# Tuning a minibinder against a Halomonas opioid growth factor receptor-related protein

The target is an opioid growth factor receptor-related protein from Halomonas, possibly a single domain of it.

Target sequence: AFANDESLRMNHRHSLDVMLAFFGLMREEHHVQALPTLNMREHIWLKRGGHNHLRISRIIRSLHLCHQPALATAFQQAVIEIGTQQGVVSEQSVGYWRAVRLTAWHEARQ

Starting binder: SLTMKEEMIKLFLEFLEAVKEYNPKAYKKAMKMFKKFLKRIKSSSDDDDDDDDDDDDDDILMLADARFQILDIVRRELEKES

Backbone model:
């Protein structure tokens, strides 16, 4: 059945890992953490705003819609924590990232 | 980098071939969207070259973003059959 298509989920996780590397992050199973090389000059998503913050929202949404909520939650938590602790991401961007979580949580209850 | 961009395109095509095996209809929609996306990138490259500093990074992020959008399309088509 389609819901158990592990190949599709593996390809989806691979796409996530490519984006993570570009953001200076890495994943082990359902845990996302910063690479030692993370820095604001190369990983510009750490700045106050920008197009990458919208891309982060879309990634969180995609992971939820593709039935990978543990990864969605892990990625969301990591970008909020790392973005505010090692970067200067705006409260507005954090709000957008949190709203994606609320939308997915509401859909799961229906 | 050009090498990373080429690798991402290759990996994306491999993903689409996996989709084709499971759902030809979803594959057709995904490939149509991917071709439109590639045409848009080529057209933008030809017309205006403002600055080299951000072009490769933007292209790579745009490509990865397109992969996520196409994953949503594929998922929706596959769920219609369940």
């Amino acid at each position: 059945a389609f819901a158990n298509d592990e190949s599709l989920r593996m390809n989806h996780r691979h796409s996530l890992d490519v984006m993570l590397a570009f953001f200076g992050l890495m994943r082990e199973e359902h845990h996302v953490q910063a690479l030692p090389t993370l820095n604001m000059r190369e990983h510009i998503w750490l700045k106050r705003g920008g197009h990458n913050h919208l891309r982060i929202s879309r990634i969180i949404r995609s992971l939820h819609l593709c039935h990978q909520p543990a990864l969605a939650t892990a990625f969301q938590q990591a970008v909020i924590e790392i973005g505010t602790q090692q970067g200067v991401v705006s409260e507005q961007s954090v709000g957008y990232w949190r709203a994606v979580r609320l939308t997915a949580w509401h859909e799961a209850r229906q | 980098s050009l090498t990373m961009k080429e690798e991402m395109i290759k990996l994306f095509l491999e993903f689409l071939e996996a989709v084709k095996e499971y759902n030809p209809k979803a594959y057709k929609k995904a490939m149509k969207m991917f071709k439109k996306f590639l045409k848009r990138i080529k057209s933008s490259s030809d017309d205006d070259d403002d600055d080299d500093d951000d072009d490769d990074d933007d292209d790579i992020l745009m490509l990865a973003d397109a992969r996520f959008q196409i994953l949503d399309i594929v998922r929706r088509e596959l769920e219609k059959e369940s």

All structures and binding changes here are computational predictions, not laboratory measurements.

## Variant 1: D58N, R67G and Q69M

How do you expect D58N, R67G and Q69M in the binder to affect complex formation?

Result: Complex formation is predicted to be disfavoured. These mutations remove two charges and a polar amide from helix 3. Neither this variant nor the starting binder docks reliably, so contacts cannot explain the difference. The starting binder remains the current lead.

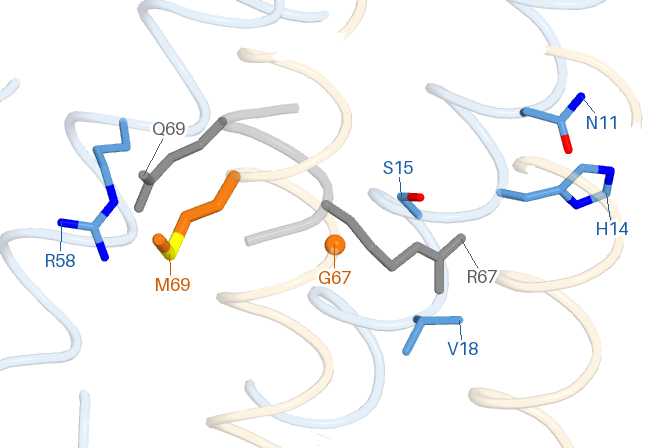
R67G and Q69M with target Asn11, Ser15 and Arg58; close-ups show old side chains in gray, new ones in orange and target residues in blue. Only one of the repeated predictions is pictured each time, with dashes for its possible hydrogen bonds; the text follows the consensus of the predictions, so the two can differ.

## Variant 2: L11Q, F15L and E79R

What is the predicted effect of L11Q, F15L and E79R on binding?

Result: Negative. Helix 1 loses hydrophobic surface and helix 3 has a charge reversed, but the binder's placement stays uncertain.

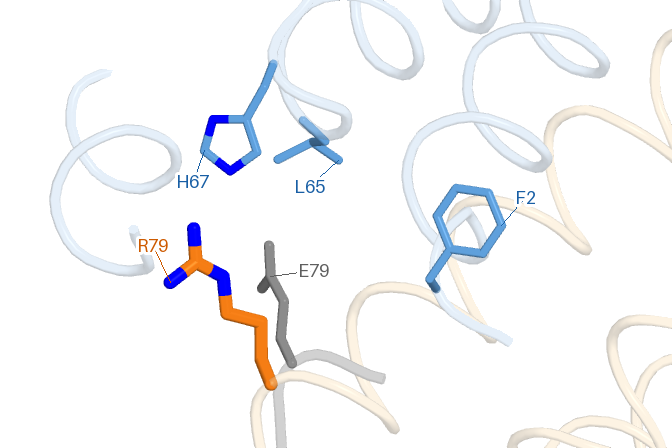
E79R with target Phe2, Leu65 and His67.

## Variant 3: R67F

Is the binder expected to bind worse than the current lead after R67F?

Result: Yes, worse binding is predicted. An aromatic ring replaces a charged hydrogen-bond donor in helix 3, with no dependable pose to interpret.

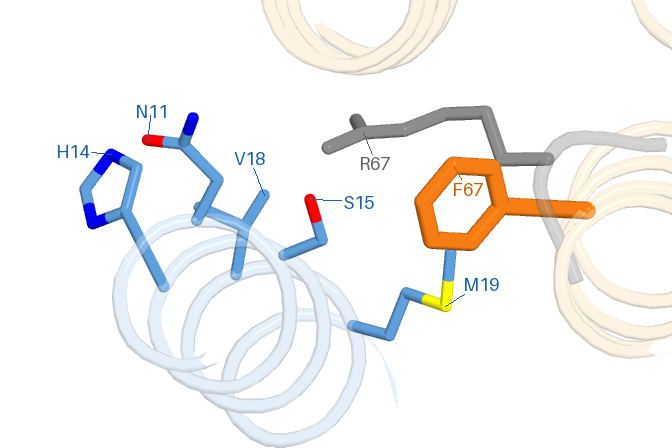
R67F with target Asn11, His14, Ser15 and Val18.

## Variant 4: F15Y, I60M and L61E

What do you predict for complex formation with F15Y, I60M and L61E?

Result: It is predicted to be disfavoured. Helix 1 gains a hydroxyl, and helix 3 a flexible methionine and an acid. Docking remains unresolved, and no one mutation can be blamed.

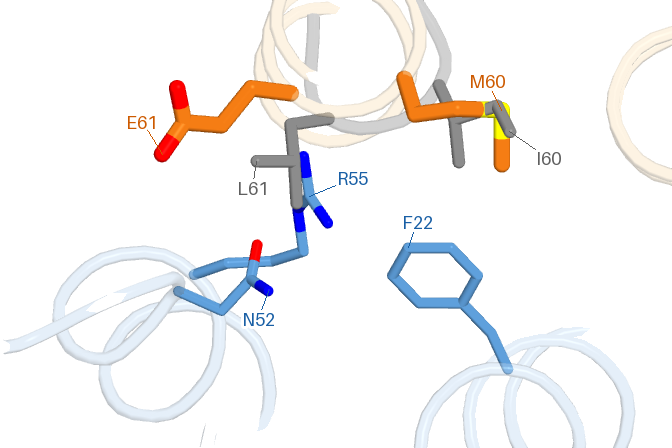
L61E and I60M with target Phe22, Asn52 and Arg55, the old binder overlaid on the new pose.

## Variant 5: L61E

What is the predicted effect on binding of L61E alone?

Result: Negative. Exchanging this leucine for an acid does not give the starting binder a defined place on the target.

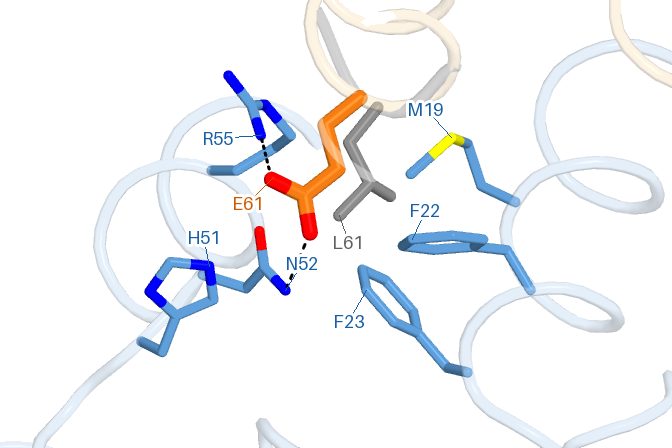
L61E with target Phe22, Asn52 and Arg55.

## Variant 6: R67Q

Does R67Q make a worse predicted binder than the current lead?

Result: Yes. Glutamine can still form hydrogen bonds but lacks arginine's charge. Without a trustworthy pose, the cause stays open.

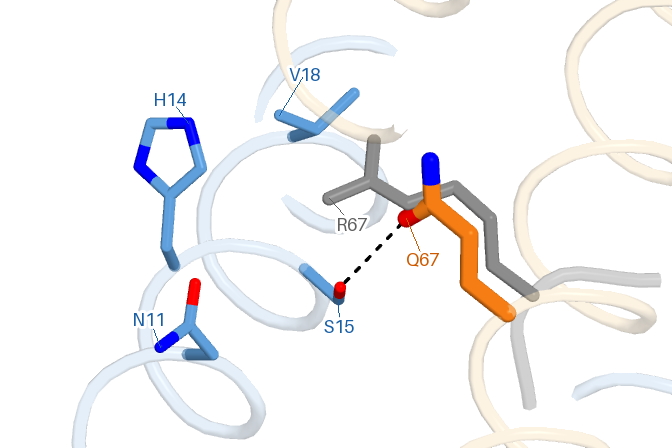
R67Q with target Asn11, His14, Ser15 and Val18.

## Variant 7: M4I, Y22L and D72Y

How should M4I, Y22L and D72Y affect complex formation?

Result: It is predicted to be disfavoured. Helix 1 gains two aliphatic side chains and helix 3 trades an acid for a ring, yet no clear binding mode emerges.

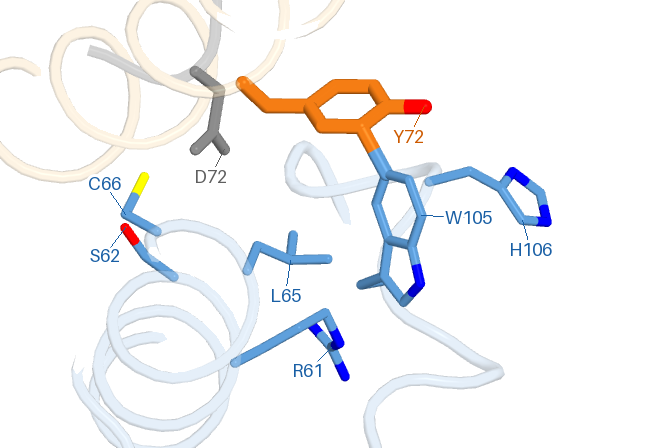
D72Y with target Arg61, Ser62, Leu65 and Cys66.

## Variant 8: M4L and A18L

How do M4L and A18L affect predicted binding?

Result: Positive, and by a large margin. The binder now docks convincingly. In its helix 1, Leu4 rests against target Val18, Ala21 and Phe22, while Leu18 meets target Ser7 and Leu8.

Leucine suits these largely nonpolar patches and reaches further than alanine, so the pair may anchor the helix at two separated points. Their individual shares are unknown. This variant becomes the current lead.

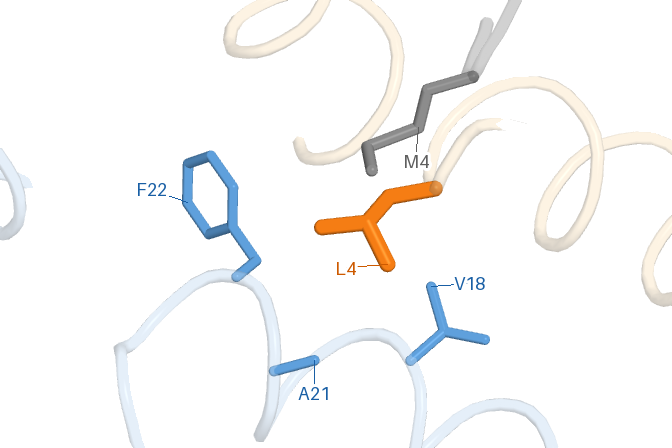
M4L with target Val18, Ala21 and Phe22.

## Variant 9: D57E, L61R and R75M

Is binding expected to be worse than the current lead's after D57E, L61R and R75M?

Result: Yes, far worse in the prediction, and the defined pose is lost. In the lead, binder Asp57 touches target Phe22, binder Leu61 touches target Phe22, Asn52 and Arg55, and binder Arg75 touches target Leu65. An arginine facing target Arg55 could be repelled, though this mutation is not isolated.

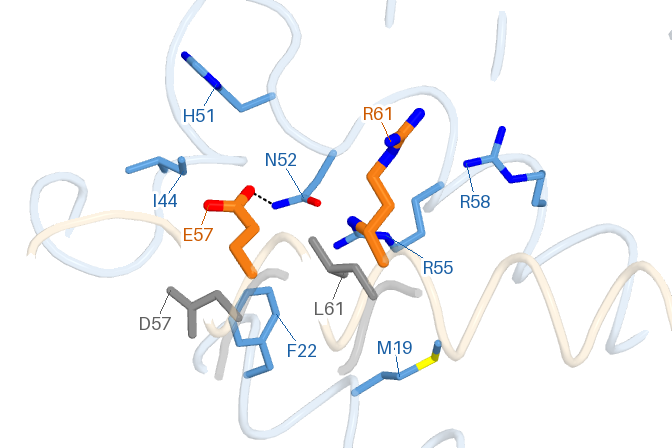
L61R and D57E with target Phe22, Asn52 and Arg55.

## Variant 10: L61E, F68L and R75M

What do you predict for complex formation with L61E, F68L and R75M?

Result: It is predicted to be favoured. Binder Glu61 keeps leucine's contacts with target Phe22 and Arg55, adding a salt bridge to Arg55 and a hydrogen bond to Asn52. Binder Phe68 lay against target Arg58, Arg61, Ser62 and Leu65; the smaller Leu68 sits against Arg58 and Ile59. Binder Met75 retains the contact with target Leu65.

Elsewhere, binder Asp72 gains a salt bridge to target Arg61, binder Arg67 a hydrogen bond to target His12, and binder Leu71 a contact with target Cys66. Binder Asp65 stops packing against target Arg55.

Adding an acid and removing an arginine plausibly suits this arginine-rich surface. L61E alone hurt the starting binder, so any benefit from it seems to depend on context. All three mutations enter the current lead.

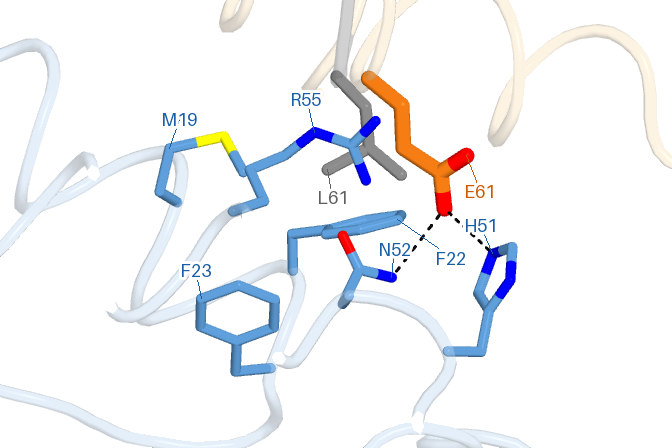
L61E with target Phe22, Asn52 and Arg55.

## Variant 11: M8T and R67F

What is the predicted effect of M8T and R67F on binding?

Result: Negative, strongly so, and docking becomes uncertain again. In the lead, binder Met8 covers target Ser15, Val18 and Met19, and binder Arg67 hydrogen-bonds to target Asn11 and His12. Threonine has less reach and phenylalanine cannot make those bonds, so either loss could matter.

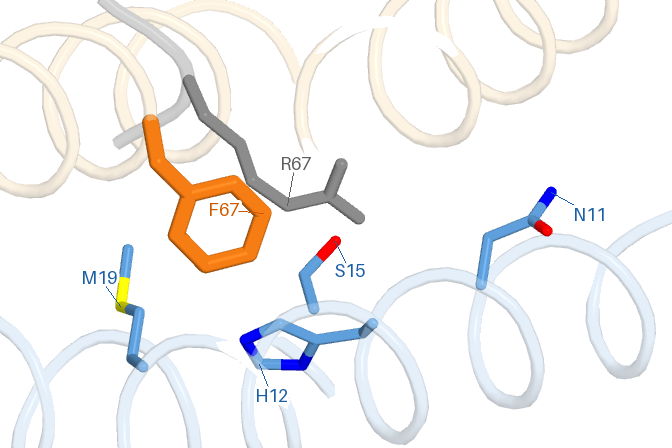
R67F with target Asn11, His12, Ser15 and Met19.

## Variant 12: L4F, D57G and L78I

Do L4F, D57G and L78I give a worse predicted binder than the current lead?

Result: Yes, much worse. Binder Phe4 has the same partners as Leu4, and binder Ile78 still meets target Phe2, but binder Gly57 only grazes target Phe22. New contacts from binder Phe15 to target Phe2 and binder Glu61 to target Arg55 do not compensate. Glycine may loosen helix 3, but the contacts hardly explain so large a drop.

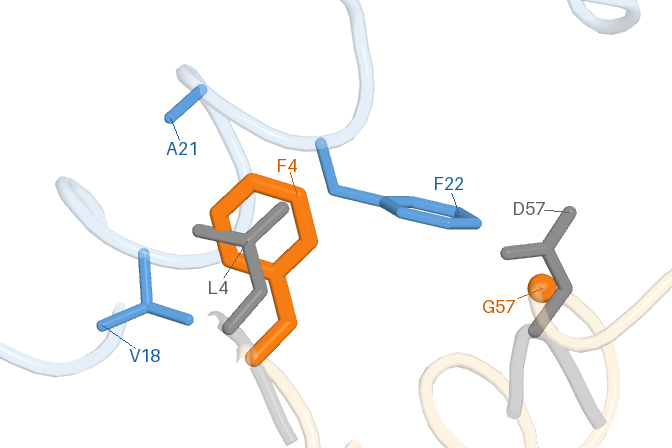
L4F and D57G with target Val18, Ala21 and Phe22.

## Variant 13: D57E, I60M and E61M

How do you expect D57E, I60M and E61M to affect complex formation?

Result: It is predicted to be disfavoured. Binder Glu57 reaches beyond target Phe22 to Ile44 and Asn52, and binder Met60 adds target Val18. Binder Met61 spreads onto target Met19, Phe23, Ile56 and Ile59, but gives up the salt bridge to Arg55 and the hydrogen bond to Asn52. Binder Arg67 also loses its bond to target His12. The wider packing may not repay those polar losses.

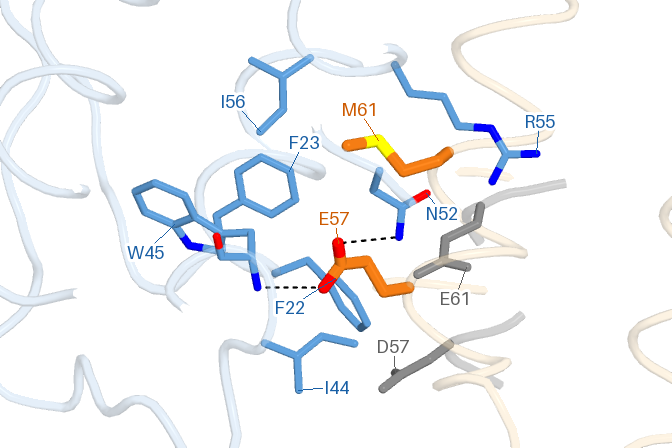
E61M and D57E with target Phe22, Ile44, Asn52 and Arg55.

## Variant 14: I60M

What does I60M alone do to predicted binding?

Result: Negative. Binder Ile60 touches target Met19 and Phe22, whereas Met60 keeps only Phe22. Binder Tyr22 also leaves target Phe2. Methionine made more contacts in variant 13, which also lost, so isoleucine's advantage may lie in its stiffer, branched shape.

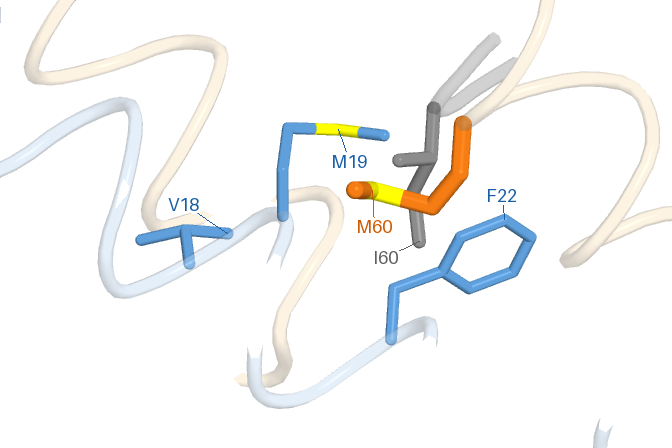
I60M with target Val18, Met19 and Phe22.

## Variant 15: Y22I

Is the binder expected to bind worse than the current lead after Y22I?

Result: No, it is predicted to bind better. Binder Tyr22, in helix 1, lies against target Ala1 and Phe2; Ile22 meets target Asn4 instead. A compact side chain may fit more easily where the target's helix begins, although the contacts alone do not establish why. Y22I joins the current lead.

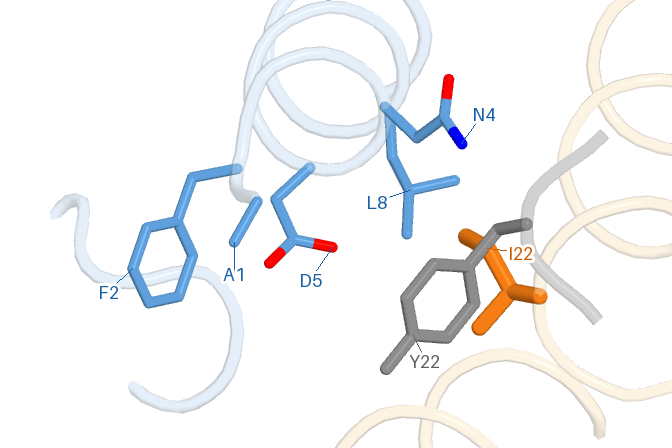
Y22I with target Ala1, Phe2 and Asn4.

## Variant 16: D57N

What do you predict for complex formation with D57N?

Result: It is predicted to be disfavoured. Binder Asn57 touches target Phe22 just as aspartate does, while binder Leu71 loses contact with target His12. The lost negative charge may matter near the target's arginines. Charge may not be the whole story, since both variants containing D57E also lost, albeit with other mutations present.

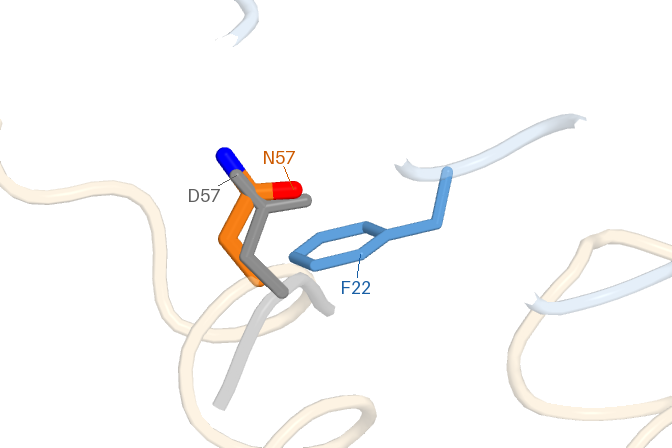
D57N with target Phe22.

## Variant 17: L11A

What is the predicted effect of L11A on binding?

Result: Neutral, or nearly so. Binder Ala11 keeps the backbone hydrogen bond to target Asn11 and the contact with His14, losing only Ser15. Binder Glu7 gains a hydrogen bond to target His14, which may offset that loss. The current lead keeps Leu11.

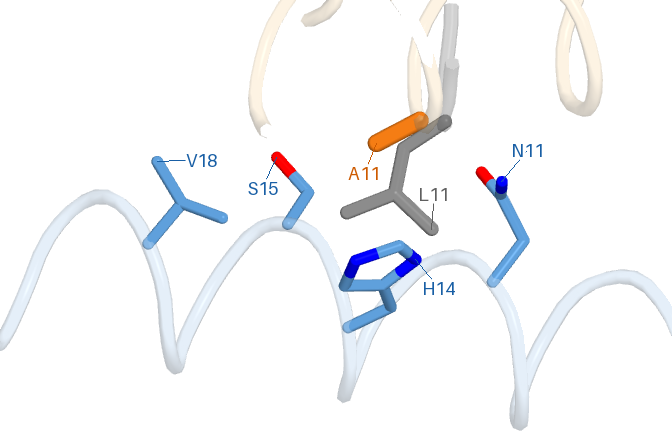
L11A with target Asn11, His14, Ser15 and Val18.

## What this target wants from a binder

The best design is variant 15, carrying M4L, A18L, Y22I, L61E, F68L and R75M. It has a well-defined modelled interface and is predicted to bind far better than the starting binder.

Final binder: SLTLKEEMIKLFLEFLELVKEINPKAYKKAMKMFKKFLKRIKSSSDDDDDDDDDDDDDDIEMLADARLQILDIVMRELEKES

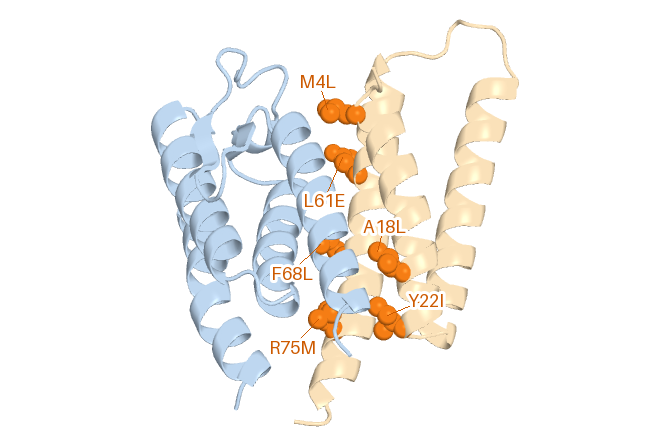
The final complex, with the target pale blue, the binder pale orange and side chains that differ from the start as orange spheres.

On binder helix 1, the predictions favor aliphatic side chains: Leu4 and Met8 against the target patch formed by Val18, Met19, Ala21 and Phe22, Leu18 against target Ser7 and Leu8, and Ile22 beside target Asn4. Position 11 tolerates alanine.

On helix 3, they favor a mix of packing and charge. Binder Asp57 and Ile60 meet target Phe22, while binder Leu68, Leu71 and Met75 cover nonpolar target residues including Ile59, Leu65 and Cys66. Binder Glu61, Asp65 and Asp72 form salt bridges with target Arg55, Arg58 and Arg61. Binder Arg67 supplies hydrogen bonds, in the final model to target Asn11 and Ser15.

The predictions argue against asparagine at binder position 57, methionine at 60 and replacing Arg67. Less certainly, because several mutations came together, they discourage arginine or methionine at 61, glycine at 57, threonine at 8 and phenylalanine at 4. Binder Arg76 remains close to the like charge of target Arg61, a possible weakness that no variant tests.